The target was the bacterial ribonuclease P protein component.

Target sequence: MKRKFRLRKSTEFQRVRRYGSSFAHPLIVLLALPNEQEFSRFGIAAGRSLGNAVHRNRAKRLMRAALQPLFRHVAPGWDVLLIARKPLLGASFPQIQSALSELSTRAKILTNAR

Starting nanobody (VHH), numbered sequentially along the chain: QVKLQQSGGGLVQPGGSLRLSCAASESISSALRLGWYRQAPGNQRELVATITGGGKKNYADSVKGRFTISRDNAKNTVYLQMNNLEPGDTAVYYCNLIFQPSRNSLDNYWGQGTQVTVSS

Co-folded model of the target and the binder:
Amino acid sequence: MKRKFRLRKSTEFQRVRRYGSSFAHPLIVLLALPNEQEFSRFGIAAGRSLGNAVHRNRAKRLMRAALQPLFRHVAPGWDVLLIARKPLLGASFPQIQSALSELSTRAKILTNAR
Amino acid sequence: QVKLQQSGGGLVQPGGSLRLSCAASESISSALRLGWYRQAPGNQRELVATITGGGKKNYADSVKGRFTISRDNAKNTVYLQMNNLEPGDTAVYYCNLIFQPSRNSLDNYWGQGTQVTVSS
Repeated sequence: MKRKFRLRKSTEFQRVRRYGSSFAHPLIVLLALPNEQEFSRFGIAAGRSLGNAVHRNRAKRLMRAALQPLFRHVAPGWDVLLIARKPLLGASFPQIQSALSELSTRAKILTNAR
Repeated sequence: QVKLQQSGGGLVQPGGSLRLSCAASESISSALRLGWYRQAPGNQRELVATITGGGKKNYADSVKGRFTISRDNAKNTVYLQMNNLEPGDTAVYYCNLIFQPSRNSLDNYWGQGTQVTVSS
């Protein structure tokens, strides 16, 4: 995923955390906020509660991999923040994919017009 | 549930103009963002123009200087004025309204789509 499609600065993460709509799943929290760009941007976070840097980086990699097939179906113009929850590290990859798909549908950020 | 009714599309020659309208069944004054998207056959839907609740307007690079988004809160309508149309502007145009009633919900409404065809 190209760098322009990523939330990178802490101020960008903080804006989505503060103003975004929050949708919770046991594995992932999704926050979504409309932006002023021609495209959507995605941020991925893993808190210290998940463990050391190896655990946090694994959680981030798993979420990035799960996001790949969904990326093109998200409507342009959204800032989306995905926060790994501790149970994610024990979940299968299909479970992580299902969680992300469910959250995206609940957040109504997909391009499906209905 | 908000219903969006689009109008104003059609066939136009290169260099021509069209004005798209999108009338909402409810007030748009509290909308977080209003916008226009377009989708040509075989392509992904792309953002054309947005206007925020605070009035800030943004445009795709391909339409800057030619298209203008505006809104009329009294009529619950958002507009897209399209000038100097080019064949590359041919697409189905969709209006989009986004509300955030609470921190745990988003209301994201799409219009039915309006065909715009730019052909000589």

All structures and binding outcomes described here were predicted, and none rests on an experimental measurement.

The first round introduced Ser105Phe in CDR3 of the binder, and the variant underperformed the starting design in silico. Ser105 had hydrogen-bonded through its backbone to target Ser21, whereas with phenylalanine the complex could not be modelled reliably. A backbone bond needs no particular side chain, so the ring may have crowded the site or altered the loop. The starting design remained the current lead.

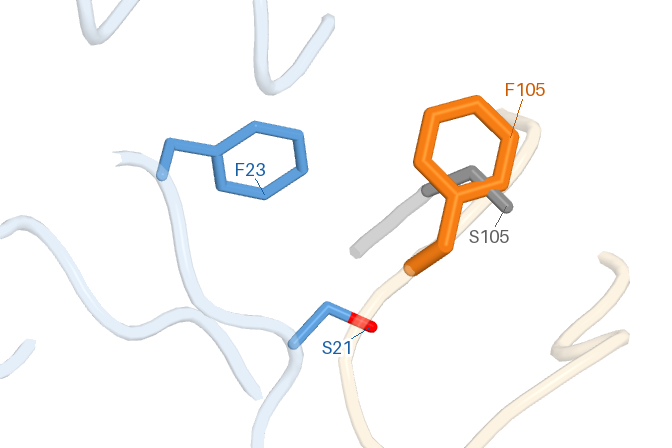
Ser105Phe beside target Ser21 and Phe23, with the old side chain in gray, the new one in orange and target residues in blue. These views use one predicted model apiece and draw its polar contacts as dashes; the text follows the consensus of the predictions, so the two can differ.

Arg33Ile, in CDR1, gave a poorer predicted binder and was dropped. Arg33 had rested against target Pro34 and Gly77 and hydrogen-bonded to the backbone of Asn35 and Gly77. The variant had no dependable binding geometry, plausibly because a short hydrocarbon side chain cannot replace arginine as a donor to backbone carbonyls.

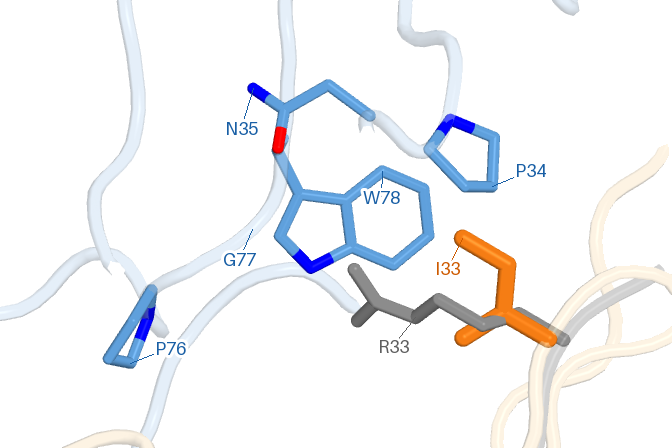
Arg33Ile with target Pro34, Asn35, Pro76, Gly77 and Trp78.

The third round combined Gln100Arg and Leu106Phe in CDR3, and the pair scored far above the starting design. Arg100 kept the hydrogen bonds that glutamine had made to target Ser21 and the Tyr19 backbone. Phe106 retained leucine's contacts with target Ser21, Phe23 and Trp78 and also reached Ala32 and Pro34, suggesting that the ring covered this largely hydrophobic patch more fully. In the framework, Gln44 gained contact with target Arg72, and Arg45 with target Thr111 and Asn112. Binder Arg33 and Ile98 lost contact with target Pro34, and Arg103 lost a bond to the target Arg17 backbone. The round could not separate the two substitutions, and both entered the current lead.

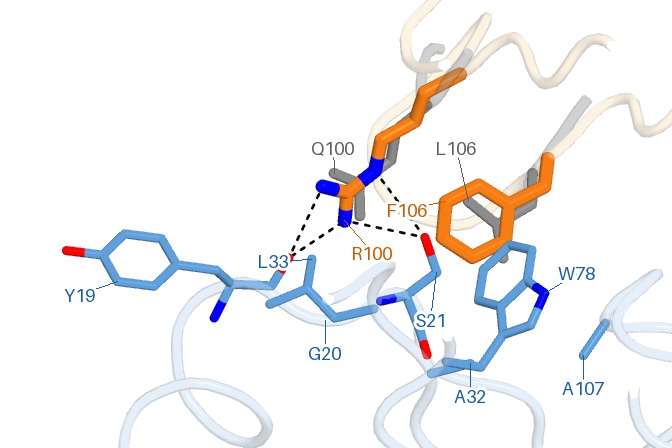
Gln100Arg and Leu106Phe among target residues including Tyr19, Ser21, Ala32 and Trp78.

Asn104Ile, also in CDR3, was computed to be strongly unfavorable and was discarded. Asn104 had lain against Ser22, in a target strand, and hydrogen-bonded to its backbone. With isoleucine, which lacks a polar side chain to pair with a strand backbone, no trustworthy complex emerged.

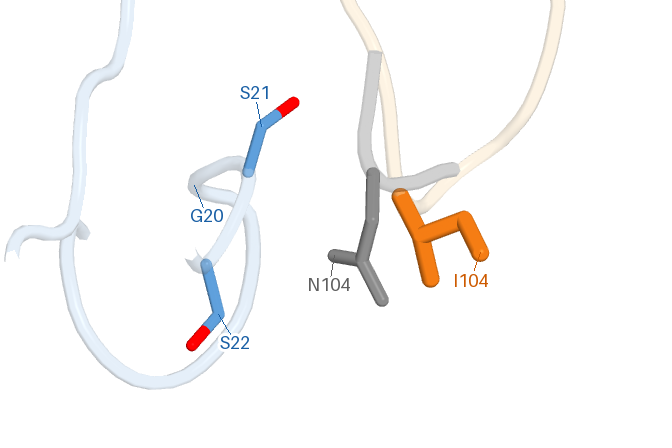
Asn104Ile next to target Gly20, Ser21 and Ser22.

In the fifth round, the CDR2 substitution Tyr59Ile outperformed the current lead in silico and was carried forward. Both side chains only grazed target Glu38, so their own contacts did not explain the gain. The neighboring binder residue Asn58 acquired a hydrogen bond to the target Gln37 backbone, which may indicate a small adjustment of the loop.

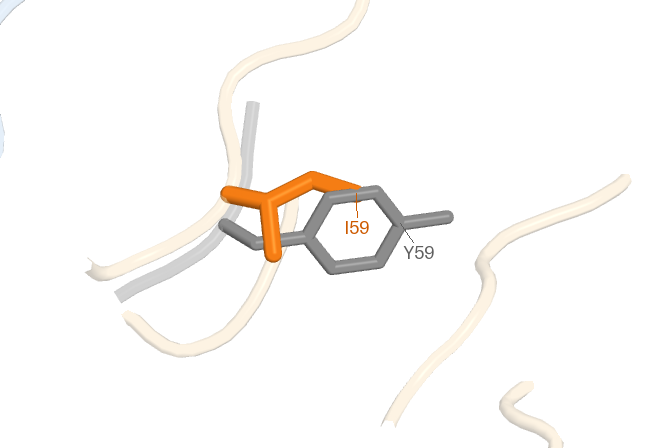
Tyr59Ile, with no target residue near enough to be drawn.

Leu32Gly, in CDR1, scored far below the current lead and was not kept. Leu32 had leaned on target Pro34, and the glycine variant could not be placed on the target with confidence. Glycine removes the side chain and frees the backbone, either of which could have unsettled CDR1.

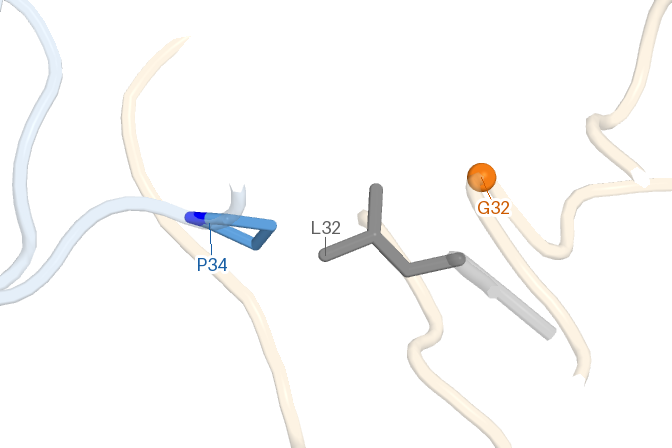
Leu32Gly beside target Pro34.

The seventh round tested Ile98Leu in CDR3 and produced a better predicted binder, which became the current lead. Ile98 had contacted only target Trp78, while Leu98 touched both Trp78 and Pro34. Binder Phe106 also gained a backbone hydrogen bond to target Lys108, and framework Leu47 lost contact with target Glu38. Because the two side chains are isomers, the benefit probably came from shape, leucine branching one carbon farther from the backbone.

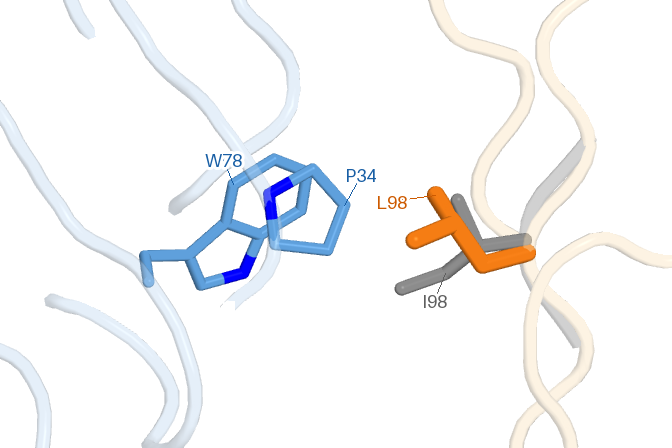
Ile98Leu with target Pro34 and Trp78.

Asn104Ile was tried again on this background, where it underperformed by a wide margin in silico and was rejected. Ile104 merely brushed target Ser21 and Phe23, giving up both the contact with Ser22 and the bond to its backbone. Binder Phe106 lost target Phe23, and new framework contacts with target Phe71 and Glu38 evidently did not compensate. The two attempts together suggested that this position needed a polar group to engage the strand.

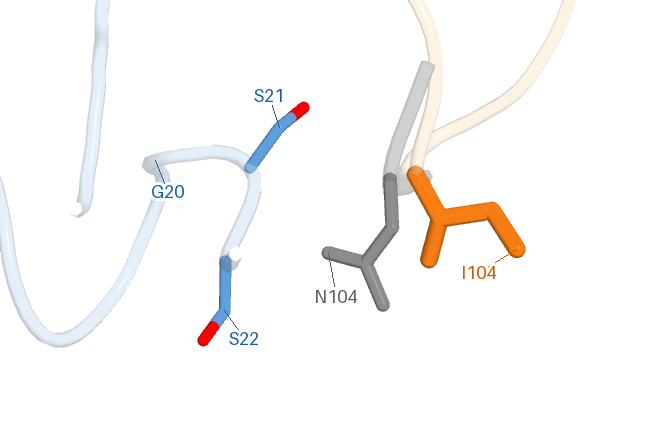
Asn104Ile on the Leu98 background, with target Gly20, Ser21 and Ser22.

The ninth round paired Arg33Val in CDR1 with Asn58Gln in CDR2, yielding a much poorer predicted binder that was set aside. Arg33 had bonded to the target backbone at Asn35 and Gly77, and Asn58 at Glu36 and Gln37. The variant adopted a different pose, with Val33 against target Pro94 and Ser98, and Gln58 against target Leu27. Losing the arginine's bonds was a plausible cause, given the earlier Arg33Ile result, but a contribution from Asn58Gln could not be excluded.

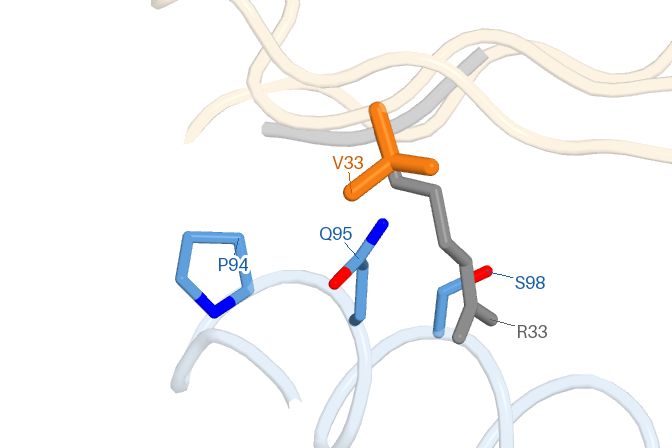
Arg33Val near target Pro94, Gln95 and Ser98, with the previous binder superimposed on the new pose.

Phe106Val, in CDR3, was computed to be highly unfavorable, and phenylalanine was retained. Its ring had been surrounded by target Ser21, Phe23, Ala32, Pro34, Trp78 and Lys108, whereas Val106 kept only the backbone hydrogen bond to Lys108. Valine was presumably too short to reach into the patch. Binder Asn104 also lost its packing against target Ser22, and new polar links, from Arg103 to the target Arg17 backbone and from Asp107 to target Lys108, did not make up the difference.

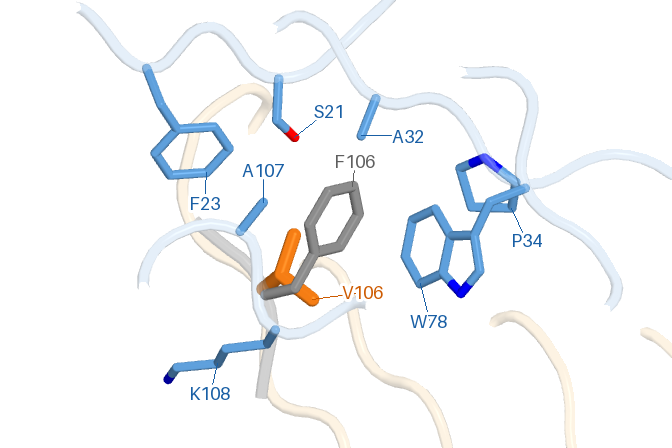
Phe106Val amid target residues including Phe23, Ala32, Pro34, Trp78 and Lys108.

In the eleventh round, Asn58Leu in CDR2 and Phe106Gln in CDR3 together scored far below the current lead, and neither was adopted. No reliable pose replaced the one in which Asn58 had bonded to the backbone of target Glu36 and Gln37 and Phe106 had filled the hydrophobic patch. A polar amide would be expected to suit that patch badly, although this round alone could not apportion the loss.

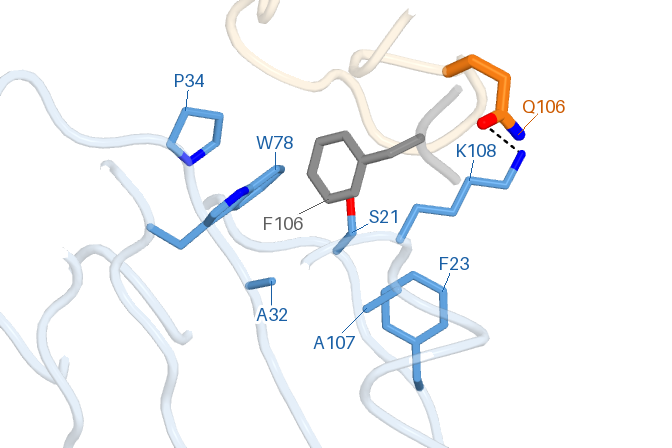
Phe106Gln with target residues including Ser21, Phe23, Pro34 and Trp78.

Asn108Asp, in CDR3, markedly underperformed in silico and was abandoned. Binder Asn108 had hydrogen-bonded to the backbone of target Lys108, and the variant gave no credible complex. Aspartate has nearly the same shape but cannot donate a hydrogen bond, so the position probably needed a donor for a backbone carbonyl, or tolerated negative charge poorly.

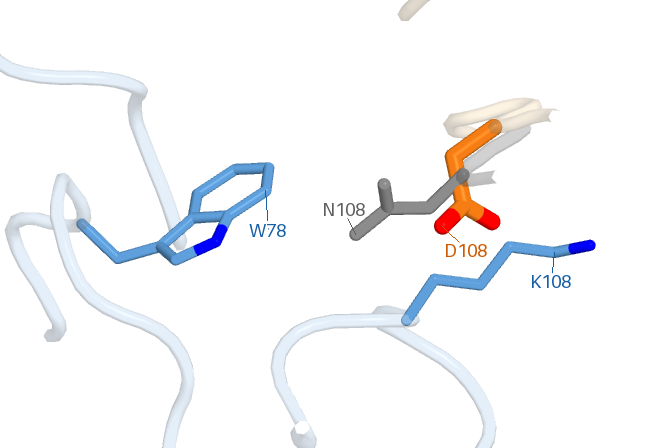
Asn108Asp beside target Trp78 and Lys108.

The thirteenth round combined Leu32Val in CDR1 with Arg103Gly in CDR3; the result was a far poorer predicted binder, and the current lead stood. Leu32 had touched target Pro34, while Arg103 had lain along target Tyr19, bonded to the Arg18 and Gly20 backbone, and used its own backbone to bond to Ser21. Neither replacement held a consistent contact. Binder Arg100, Asn104 and Phe106 also lost interactions with target Ser21, Ser22 and Phe23, respectively, suggesting a wider disturbance of CDR3, although Asn104 gained a backbone bond to Ser21.

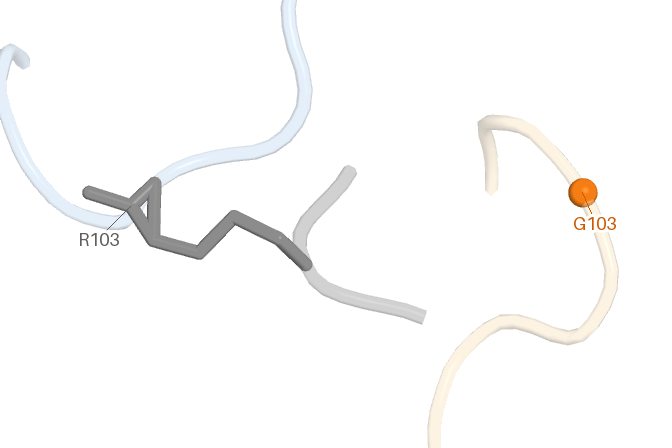
Arg103Gly, with the previous binder superimposed on the new pose and no target residue close enough to draw.

Leu32Val was next paired with Ser105Glu in CDR3, and this variant scored about level with the current lead, which was kept. Val32 again lost target Pro34, and Phe106 lost target Phe23. Ser105 had by now only skimmed target Ser21 and Phe23, and Glu105 only skimmed Ser21. Unless the substitutions offset each other, valine was tolerated at position 32, pointing to Arg103Gly as the main liability in the preceding round. It also suggested that Leu32Gly had cost more than the Pro34 contact alone.

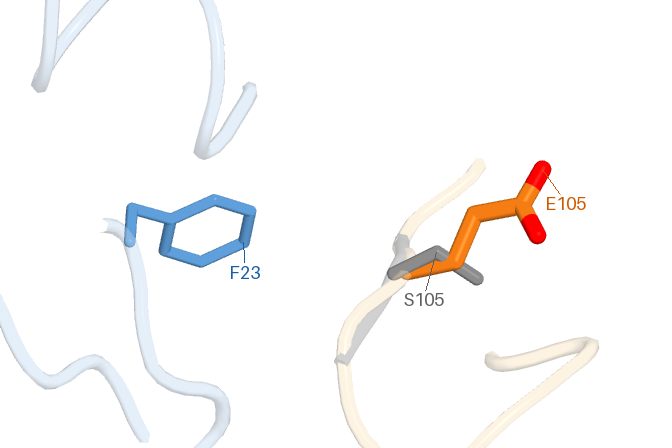
Ser105Glu near target Phe23.

Asn58Leu alone, in the fifteenth round, was computed to be roughly neutral and was not taken forward. This CDR2 residue exchanged its hydrogen bonds to the backbone of target Glu36 and Gln37 for packing against Gln37, while Phe106 again lost target Phe23. The bonds thus appeared replaceable, and Phe106Gln became the likely cause of the loss in the eleventh round.

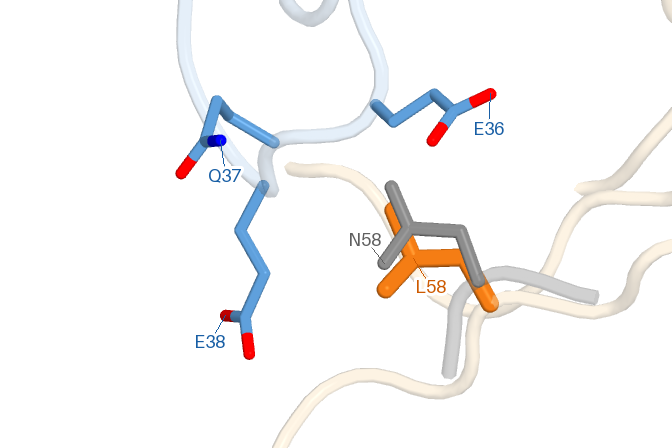
Asn58Leu alongside target Glu36, Gln37 and Glu38.

Lys56Arg, in CDR2, gave a comparable predicted binder, and lysine stayed in place. Both residues lay against target Glu36 and formed a salt bridge with it, so either long, positive side chain seemed adequate for this acidic partner.

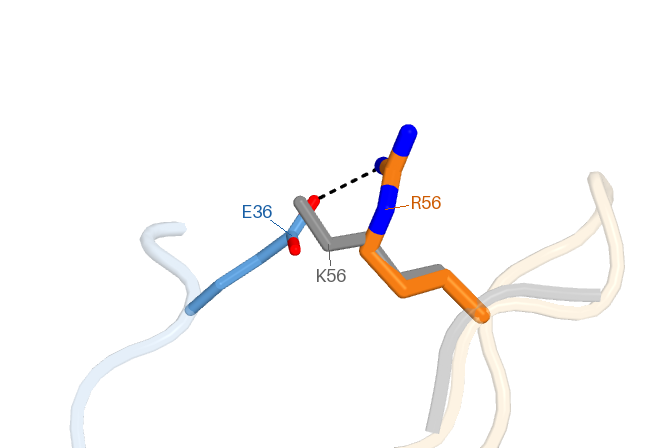
Lys56Arg with target Glu36.

The seventeenth round introduced Ile59Thr in CDR2, which performed about the same in silico and left the current lead unchanged. Threonine, like isoleucine, made only marginal contact with target Glu38, and framework Leu47 regained contact with that residue. Both side chains are β-branched and smaller than the original tyrosine, which may have mattered more than their polarity.

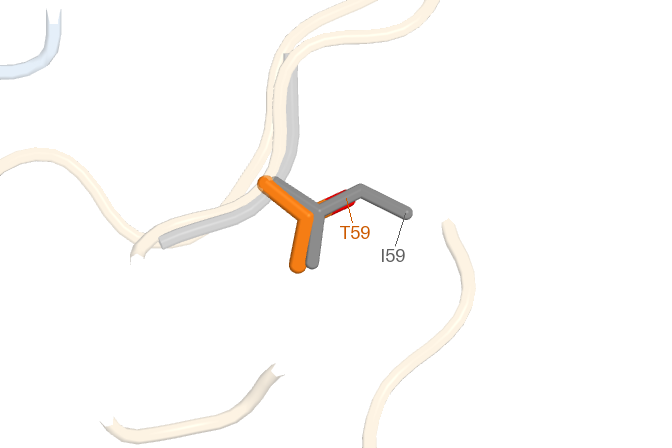
Ile59Thr, with no target residue within drawing distance.

Leu98Ile and Phe106Leu, which restored two starting CDR3 residues, together scored far below the current lead and were rejected. Ile98 still touched target Pro34 and Trp78 in this model, so reaching Pro34 was not unique to leucine. Leu106 kept target Ser21, Phe23 and Trp78 but lost Ala32, Pro34 and Lys108, and binder Arg103, Asn104 and Trp110 lost interactions with target Ser21, Ser22 and Ala75, respectively. Reduced coverage at position 106 probably contributed, though isoleucine had already scored below leucine at position 98.

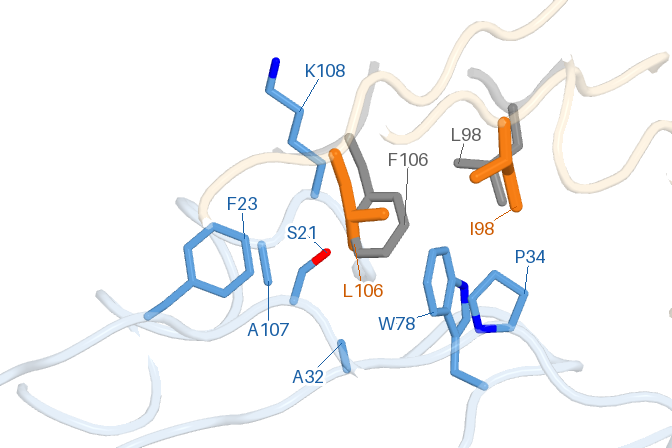
Leu98Ile and Phe106Leu with target residues including Phe23, Ala32, Pro34, Trp78 and Lys108.

The best design overall carried Tyr59Ile, Ile98Leu, Gln100Arg and Leu106Phe. It far outperformed the starting nanobody in silico, and its interface was predicted with confidence.

Final sequence: QVKLQQSGGGLVQPGGSLRLSCAASESISSALRLGWYRQAPGNQRELVATITGGGKKNIADSVKGRFTISRDNAKNTVYLQMNNLEPGDTAVYYCNLLFRPSRNSFDNYWGQGTQVTVSS

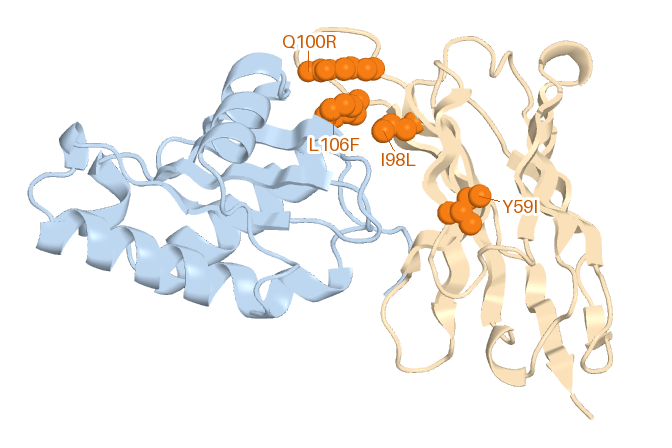
The whole final complex, with the target in pale blue, the binder in pale orange and side chains that differ from the start as orange spheres.

Taken together, the predictions favored a binder whose CDR3 covered the hydrophobic target surface around Ala32, Pro34 and Trp78, with a large aromatic residue at position 106 and leucine at 98. Contact with target Phe23 could be lost at little apparent cost. Around this center they favored hydrogen bonds to the target backbone: from Arg33 to Asn35 and Gly77, from Asn104 to Ser22, from Asn108 to Lys108 and, on less direct evidence, from Arg103 to Arg18 and Gly20. Binder Arg100 also bonded to the target, but its own contribution was never isolated.

The modelled periphery was more permissive, accepting lysine or arginine at binder position 56, asparagine or leucine at 58, and isoleucine or threonine at 59. The predictions argued against smaller or polar residues at 106, aliphatic replacements at 33 and 104, aspartate at 108, phenylalanine at 105, and glycine at 32 and probably at 103.